# Replacements in a Nanobody Facing the Conserved Serine of an Acyl Carrier Protein

The most distinctive residue of this site is a serine. In acyl carrier proteins, the serine of the conserved Asp-Ser-Leu motif is where the phosphopantetheine arm that carries the growing acyl chain is attached. Here it sits at the start of a helix that offers a binder leucines, an arginine and several glutamates, and a loop containing two aspartates lies nearby.

The target was the acyl carrier protein from Nocardioides glacieisoli, and the sequence may be one domain of it. The binder was a nanobody of 118 residues. Nothing was tested at the bench: the structures were modelled, and each effect was judged from the computed interface alone.

Target sequence: MRPSLTTAGAVPGARLDSALGRDQKSPARKGTSPMDEFLQFVAEIFEVDVSAISPDTRYGEIPEWDSLMHLRLIGEIEERYEVELPLDDASDIQTLRDFYALTQA

Starting nanobody sequence: QVQLQESGGGLVQAGGSLRLSCAASGTTFRIPVMGWYRQAPGKEREFVATISDGGITLYADSVKGRFTISRDNAKNTVYLQMNSLKPEDTAVYYCAVLEKSRSYKPYWGQGTQVTVSS

Structure prediction before any mutation:
């Protein structure tokens, strides 16, 4: 019998959704975390396969992420996530994880 | 098609200052990223400074504290104030811009010569 109900949270592991949301009434995004969605978005901006990047990828580590792209990426993230990143100097951001953390304020 | 017009280069003694300008035309959109690169004879082109339309900046370590990048968004114009110039700063300086696009497509100016004599 199943978890008749089983199951969809937000917590890792046996997640149900959102206060224990549900399964079918909406199309669930299986296997994709918010970090994974962020990396897919960044990969589209860089025009690379998402397998070429990770949260630990650093500015300048791949040719697609140079100084012009670094500032473009800030603007694209601000638009996509509807935030203003709190920085004057882009050198304070070095990894994609750093960028992602700034969207979660 | 974006077109770039650089100005402000010239000859200056070490310790002096110059201000470069680059106006972008051929588009009605604000350009999200503008910047400066330079190339000395026999060397690869190197990054100098960039600025976003929101005013966020990035500088090469070799110019931090001496160069200041700024822009006038209404004119799509980027500036580079170069102070405390050294002979090592002698190069052709290129304006570069990145338009809003799904593809990385930088536009480059023709360059302006900066010569710093000792």
């Amino acid at each position: 019998m199943r978890p008749s109900l089983t199951t969809a949270g937000a917590v890792p592991g046996a997640r149900l959704d959102s206060a224990l949301g549900r399964d079918q009434k909406s199309p669930a995004r299986k296997g994709t975390s918010p970090m994974d969605e962020f990396l897919q978005f960044v990969a589209e901006i860089f025009e690379v396969d998402v397998s070429a990047i990770s949260p630990d990828t650093r500015y300048g580590e791949i040719p697609e992420w140079d100084s012009l792209m670094h500032l473009r990426l800030i603007g694209e993230i601000e638009e996509r996530y509807e935030v203003e990143l709190p920085l004057d100097d882009a050198s304070d951001i070095q990894t994609l994880r750093d960028f992602y953390a700034l969207t979660q304020a | 098609q974006v077109q770039l017009q650089e100005s402000g280069g010239g000859l200056v003694q070490a310790g002096g200052s110059l201000r470069l300008s680059c106006a972008a035309s051929g588009t009605t959109f604000r350009i999200p990223v503008m910047g400066w690169y330079r190339q000395a004879p026999g060397k690869e082109r190197e990054f100098v400074a960039t600025i976003s339309d929101g005013g966020i900046t990035l500088y090469a370590d070799s110019v931090k504290g001496r160069f200041t990048i700024s822009r006038d968004n209404a004119k799509n114009t980027v500036y580079l104030q170069m102070n405390s110039l050294k002979p090592e700063d002698t190069a052709v300086y290129y304006c570069a811009v990145l338009e809003k696009s799904r593809s990385y497509k930088p536009y480059w100016g023709q360059g302006t010569q900066v010569t710093v004599s000792s």

Both chains are numbered sequentially, not by an antibody scheme. The serine is the target's Ser67. In the starting model, the nanobody covered it and its helix with all three binding loops (CDR1, CDR2 and CDR3) and part of its framework. Each design below altered the best one so far, called the template.

## Val33 to Ile

The first design changed one residue in CDR1. Val33 packed against the target's Leu68, Leu71 and Arg72, and the replacement, isoleucine, is also hydrophobic but one carbon larger.

It came out far behind the template in the prediction and was not kept. The model gave no dependable placement for the changed binder, so no new contacts can be read. The extra carbon may have been more than this spot had room for.

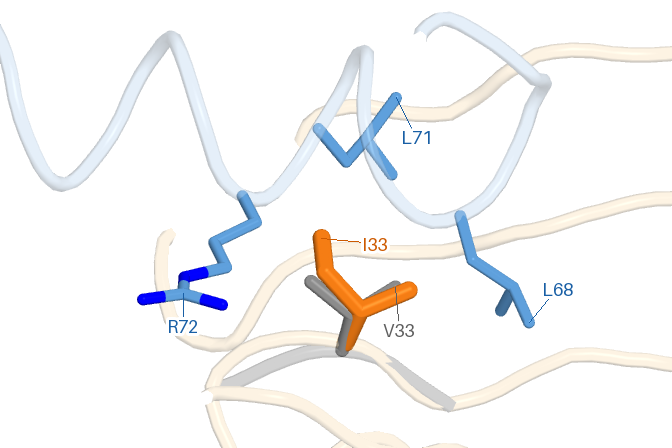
Val33 to Ile laid onto the earlier design's pose, with the old side chain in gray, the new one in orange and the target's Leu68, Leu71 and Arg72 in blue. Dashes in these pictures mark polar contacts in a single prediction; some don't hold up in repeat predictions, and the text doesn't count them.

## Leu58 to Arg with Arg102 to Leu

This design carried two replacements. Leu58, at the end of CDR2, packed against the target's Tyr59, Ser67, Ala90 and Ser91. Arg102, in CDR3, only grazed Glu44, Glu47 and Arg72. The pair put a positive charge at position 58 and removed one from position 102.

The modelled interaction became much weaker, and the template stood. Neither new residue could be placed with confidence. A likely cost was the charged side chain where leucine had made hydrophobic contact, but the pair does not show which replacement did the harm.

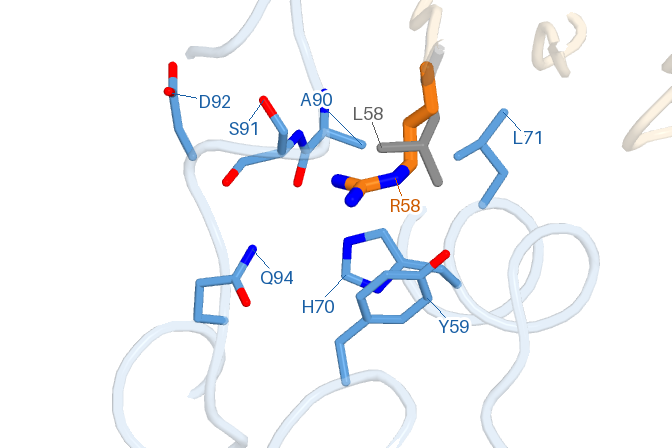
Leu58 to Arg laid onto the earlier design's pose, with the target's Tyr59, His70, Leu71, Ala90, Ser91, Asp92 and Gln94.

## Val33 to Ile with Ile56 to Arg

Isoleucine returned at position 33, this time with a change in CDR2. Ile56 packed against the target's Ile74, Leu87 and Ala90, a hydrophobic patch, and arginine took its place. Acidic Asp88 and Asp89 lie close to that patch.

This design ranked far lower than the template and was set aside. Again the model did not settle on a trustworthy arrangement. Val33 to Ile had already brought a large predicted loss alone, so this result says little about arginine at position 56.

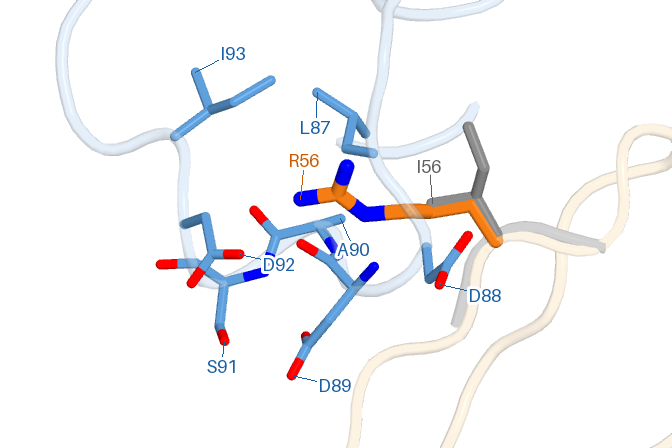
Ile56 to Arg laid onto the earlier design's pose, with the target's Leu87, Asp88, Ala90, Asp89, Ser91, Asp92 and Ile93.

## Leu58 to Asn

Here Leu58 was changed alone. Its contacts in the template were still Tyr59, Ser67, Ala90 and Ser91 of the target, and the replacement was asparagine, which is polar and uncharged.

The replacement is expected to hurt badly, and leucine stayed. No reliable set of contacts emerged for Asn58. Asparagine probably cannot supply the hydrophobic contact that leucine made, and this time no second change clouds the reading.

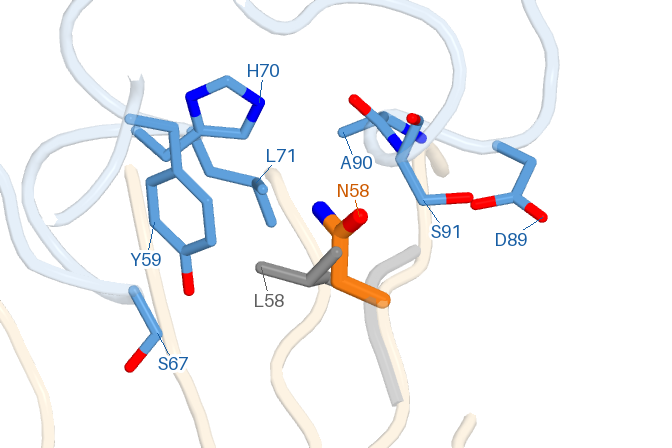
Leu58 to Asn laid onto the earlier design's pose, with the target's Tyr59, Ser67, His70, Leu71, Asp89, Ala90 and Ser91.

## Val33 to Thr with Gly55 to Pro

Val33, still against Leu68, Leu71 and Arg72, became threonine, which is similar in size but carries a hydroxyl group. In the same design Gly55, a CDR2 residue that only skimmed the target's Asp88, became proline.

The pair ranked lower, a plain loss, and the template was unchanged. The model offered no firm position for either residue. Threonine's polarity beside the leucines and proline's rigidity in the loop are both possible causes, and the design cannot separate them.

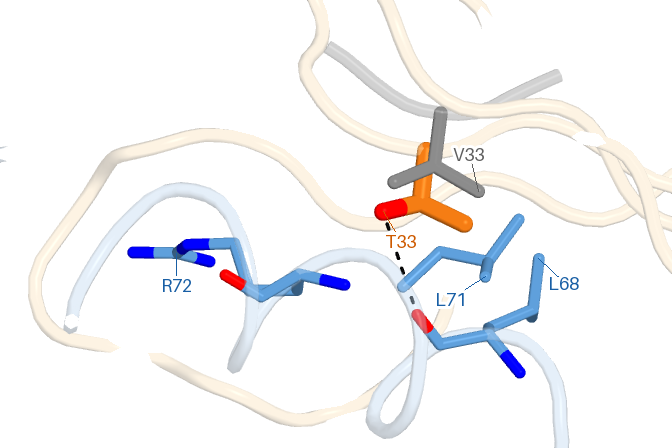
Val33 to Thr, with the target's Leu68, Leu71 and Arg72.

## Gly55 to Arg with Pro106 to Leu

Two residues at the edge of the contact changed together. Gly55 again only skimmed Asp88, and Pro106, in CDR3, lightly touched the target's Leu68. The replacements were arginine at 55 and leucine at 106.

The design came out far ahead in the prediction and became the new template, carrying both replacements. Leu106 now packed against Leu68, while Arg55 made only light contact with Glu84, Leu87 and Asp88. Elsewhere, the binder's Tyr104 gained packing against Arg72 and Glu76, Val33 kept only Leu71, and Thr50 no longer packed against Ser67. Leucine's hydrophobic contact and arginine's charge near acidic residues both suit their surroundings, but the gain belongs to the pair.

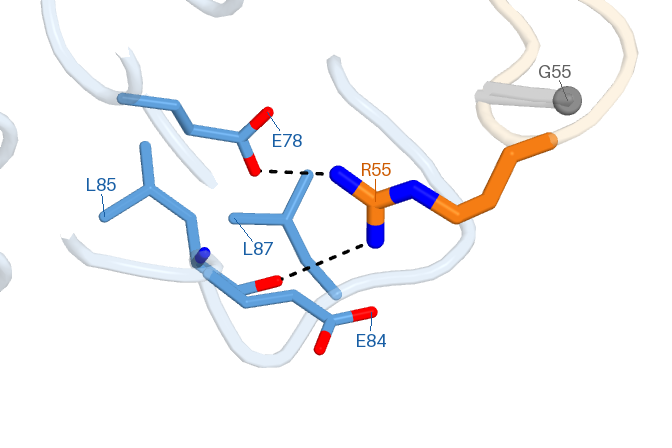
Gly55 to Arg, with the target's Glu78, Glu84, Leu85 and Leu87.

## Ile51 to Trp with Ser52 to Val

Ile51 and Ser52 are neighbors in CDR2, and in the new template each just brushed the target's Leu71. Tryptophan replaced the isoleucine, adding much bulk, and valine replaced the serine, exchanging a polar side chain for a hydrophobic one.

The predicted loss was large, and neither replacement was carried forward. The model could not place the altered loop with any certainty. Tryptophan's size may have disturbed the loop, though the two effects remain tangled.

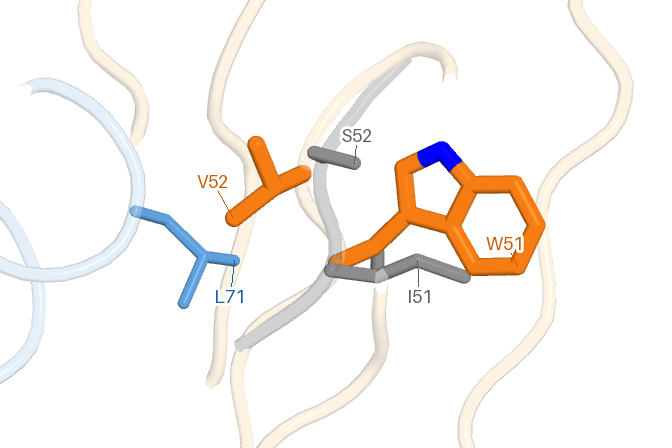
Ser52 to Val and Ile51 to Trp laid onto the earlier design's pose, with the target's Leu71.

## Tyr104 to Lys

Tyr104, in CDR3, packed against the target's Arg72 and Glu76 in the template. Lysine replaced it, exchanging an aromatic ring for a flexible, positively charged chain.

The modelled interaction weakened greatly, and tyrosine was retained. No confident contacts were available for Lys104. Loss of the aromatic ring is the likeliest problem; attraction to Glu76 evidently did not make up for it.

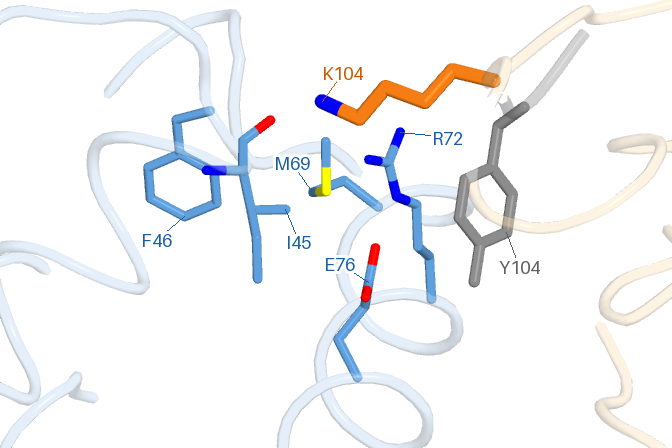
Tyr104 to Lys laid onto the earlier design's pose, with the target's Ile45, Phe46, Met69, Arg72 and Glu76.

## Thr57 to Tyr

Thr57, in CDR2, was held to the target by hydrogen bonds between its backbone and the backbones of Asp88 and Ala90. Its small side chain made no notable contact. Tyrosine offered a large aromatic one in its place.

The replacement is expected to help, by a plain margin, and Tyr57 joined the template. The backbone hydrogen bonds remained, and the new side chain packed against Asp88 and Asp89. A hydrogen bond from the binder's Lys64 to Ser91 disappeared. The gain probably reflects the larger surface that tyrosine covers on the loop.

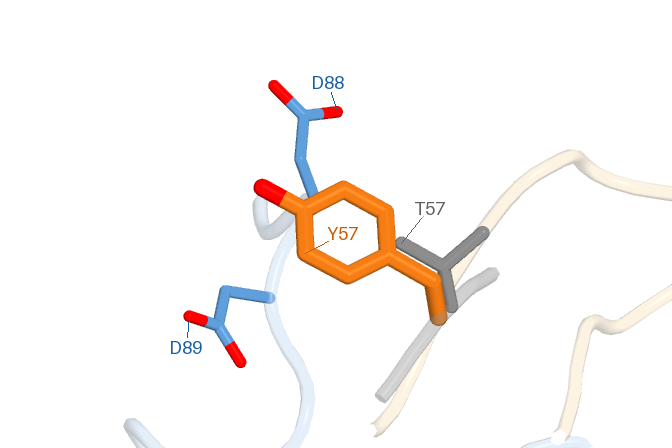
Thr57 to Tyr, with the target's Asp88 and Asp89.

## Tyr104 to Trp

Position 104 was varied again, now from one aromatic residue to a larger one. Tyr104 still packed against the target's Arg72 and Glu76.

This design ranked level with the template, so tyrosine stayed. Trp104 kept both packing contacts and added a hydrogen bond to Glu76. That extra bond brought no predicted gain, and the unchanged ranking fits a position where the aromatic ring matters most.

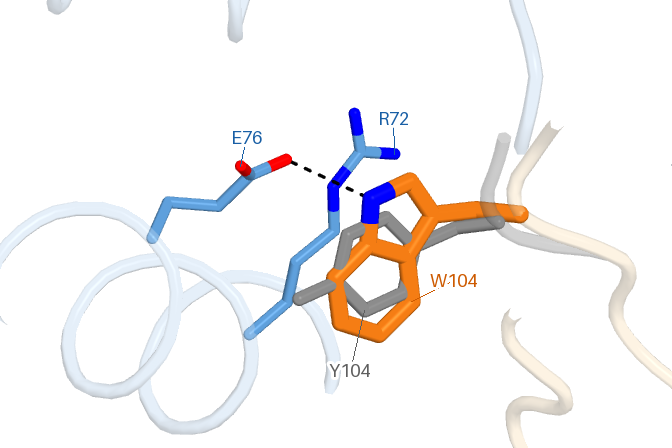
Tyr104 to Trp, with the target's Arg72 and Glu76.

## Ile56 to Gly

Ile56 was changed alone here. It packed against the target's Ile74, Leu87 and Ala90, and glycine removed its side chain altogether.

The design fell far behind the template in the prediction and was dropped. Gly56 only grazed Leu87 and Asp88, and the neighboring Leu58 lost its packing against Leu71. The simplest explanation is the missing hydrophobic side chain, which nothing else replaced.

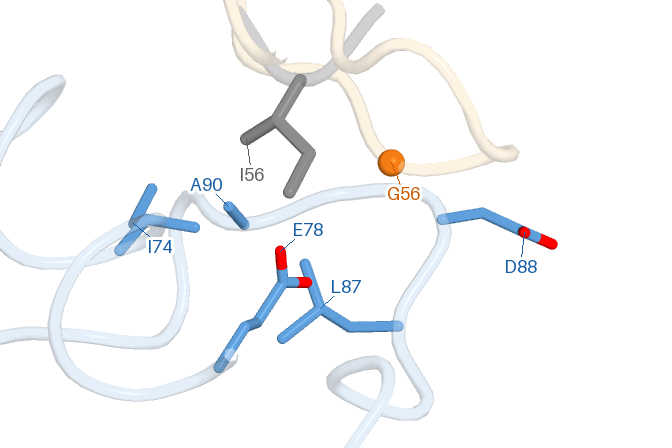
Ile56 to Gly, with the target's Ile74, Glu78, Leu87, Asp88 and Ala90.

## Leu58 to Thr with Leu98 to Gln

Two leucines were replaced by polar residues. Leu58 now packed against the target's Tyr59, Ser67, His70, Leu71, Ala90 and Ser91. Leu98, in CDR3, packed against Leu68 and Arg72. Threonine went in at 58 and glutamine at 98.

The pair is expected to hurt, though not drastically, and both leucines were kept. Thr58 made only slight contact with Leu71, Asp89, Ala90 and Ser91. The side chain of Gln98 formed a hydrogen bond to the backbone of Leu68, and the binder's Lys100 gained a salt bridge with Glu79. These polar contacts apparently did not repay the lost hydrophobic packing, but the share of each replacement is unknown.

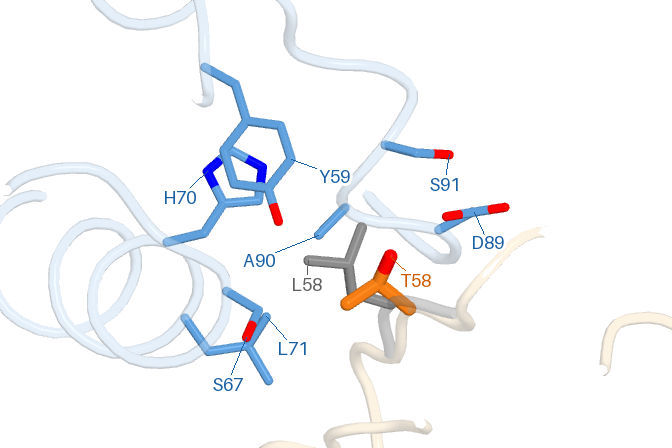
Leu58 to Thr, with the target's Tyr59, Ser67, His70, Leu71, Asp89, Ala90 and Ser91.

## Val33 to Pro

In the current template Val33 packed only against the target's Leu71. Proline, similar in size but far more rigid, replaced it.

The design ranked much lower, and valine remained. Pro33 itself packed against both Leu71 and Arg72, while Tyr37 gained a hydrogen bond to Asp66 and Thr50 regained packing against Ser67. On the other side, the binder's Arg30 came near the like-charged Arg72, and Tyr104 lost Glu76. These contacts do not account for so large a loss; proline's stiffness in the loop is one possibility.

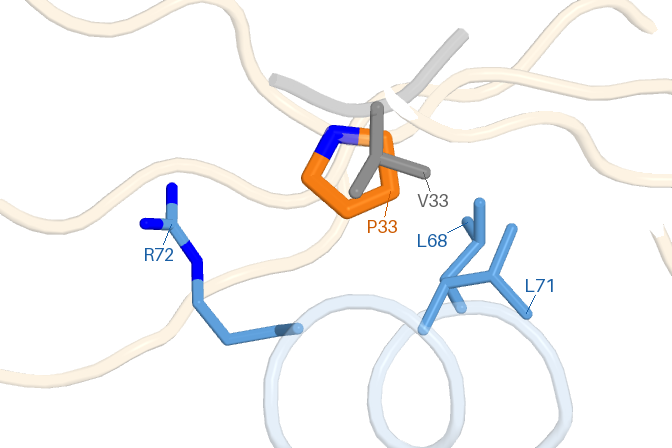
Val33 to Pro, with the target's Leu68, Leu71 and Arg72.

## Thr50 to Ile

Thr50, at the start of CDR2, touched the target's Ser67, Leu68 and Leu71 only lightly. Isoleucine is larger and has no hydroxyl group.

The modelled interaction became stronger by a plain margin, and Ile50 was added to the template. It packed against all three residues. The binder's placement shifted, and Leu98 no longer packed against Leu68. A hydrophobic side chain beside two leucines is a sensible source of the gain.

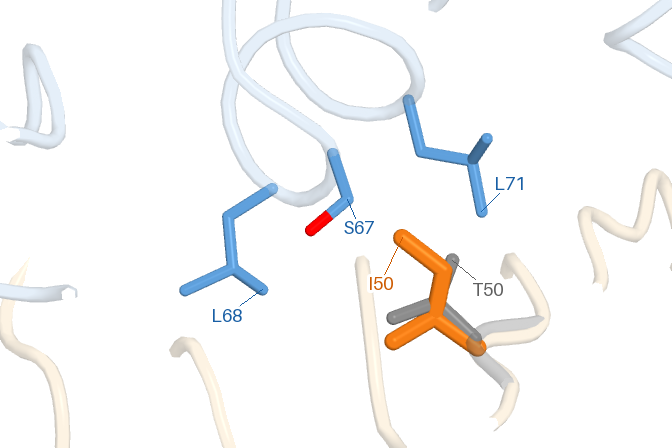
Thr50 to Ile, the old binder laid onto the new pose, with the target's Ser67, Leu68 and Leu71.

## Tyr104 to Glu

After the shift, Tyr104 packed against the target's Leu16 as well as Arg72 and Glu76. Glutamate took its place, a negative charge between a positive neighbor and a negative one.

A plain predicted loss followed, and tyrosine held its position. Glu104 formed a salt bridge with Arg72 and packed against it, but it also lay close to the like-charged Glu76. The binder moved again, and Lys100 formed a salt bridge with Glu76. The salt bridges probably did not compensate for the missing aromatic ring.

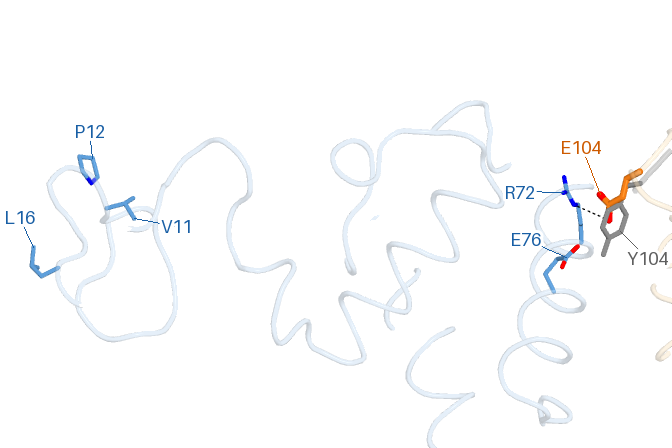
Tyr104 to Glu, with the target's Val11, Pro12, Leu16, Arg72 and Glu76.

## Tyr104 to Phe

Tyr104, with the same contacts to Leu16, Arg72 and Glu76, was replaced by phenylalanine, which keeps the ring and lacks only the hydroxyl group.

The prediction hardly separated this design from the template, which was left as it was. Phe104 still packed against Arg72 and Glu76, though not Leu16, and the binder's placement shifted. The hydroxyl group therefore seems to matter little here.

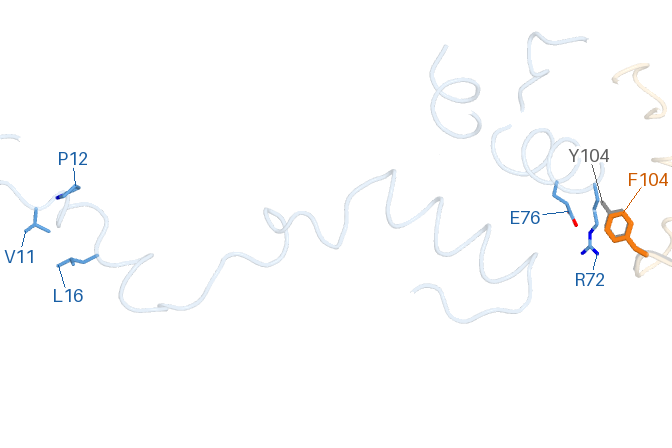
Tyr104 to Phe, with the target's Val11, Pro12, Leu16, Arg72 and Glu76.

## Leu106 to Trp

Leu106 packed against the target's Leu68. Tryptophan replaced it, also hydrophobic but much bulkier.

The design came out far behind, and leucine was kept. Trp106 packed against both Leu68 and Leu71, so the loss did not come from a lack of contact at this position. The binder's placement changed as well, and the bulk of tryptophan may have been difficult to accommodate.

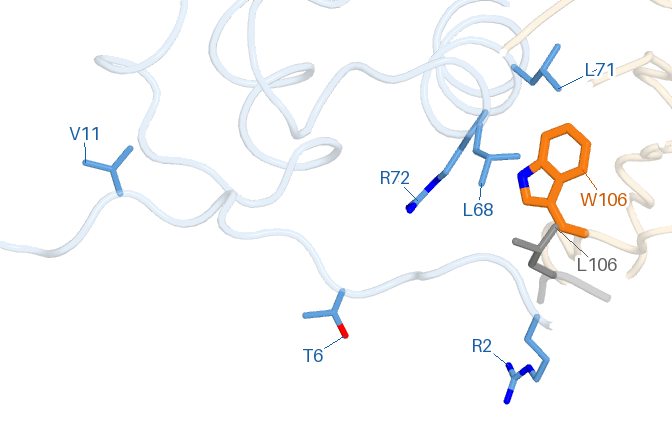
Leu106 to Trp, with the target's Arg2, Thr6, Val11, Leu68, Leu71 and Arg72.

## The Best Design

The best design was the last template, which differs from the start by Thr50 to Ile, Gly55 to Arg, Thr57 to Tyr and Pro106 to Leu. It ranked far higher than the starting nanobody, and its modelled interface was confident.

Best nanobody sequence: QVQLQESGGGLVQAGGSLRLSCAASGTTFRIPVMGWYRQAPGKEREFVAIISDGRIYLYADSVKGRFTISRDNAKNTVYLQMNSLKPEDTAVYYCAVLEKSRSYKLYWGQGTQVTVSS

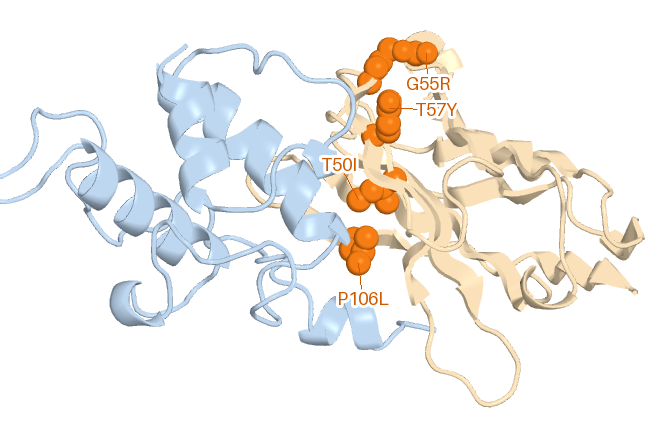
The whole final complex, with the target in pale blue, the binder in pale orange and the side chains that differ from the start as orange spheres.

## What This Target Wants from a Binder

The predictions favor a hydrophobic center around the target's Ser67, Leu68 and Leu71. Isoleucine at binder position 50 and leucine at 58 serve it well. Asparagine at 58 was costly alone, and arginine and threonine fared poorly there in paired designs. Position 56 favors isoleucine against Ile74, Leu87 and Ala90; removing that side chain brought a large predicted loss.

Position 33 favors valine. Isoleucine and proline each ranked far lower, and threonine did worse alongside a second change. Position 106 favors leucine over tryptophan, although leucine's advantage over proline was seen only together with Arg55.

Position 104 wants an aromatic ring near Arg72 and Glu76: tyrosine, tryptophan and phenylalanine were nearly equal, while lysine and glutamate lost ground. At 57, tyrosine improves on threonine by covering Asp88 and Asp89. Positive charge suits the acidic rim, where the model pairs Lys100 with Glu79 and Lys64 with Asp89, but neither lysine was varied.

The main things to avoid are polar or missing side chains in the hydrophobic center, extra bulk at 33 or 106, and the assumption that a new hydrogen bond or salt bridge will repay lost packing.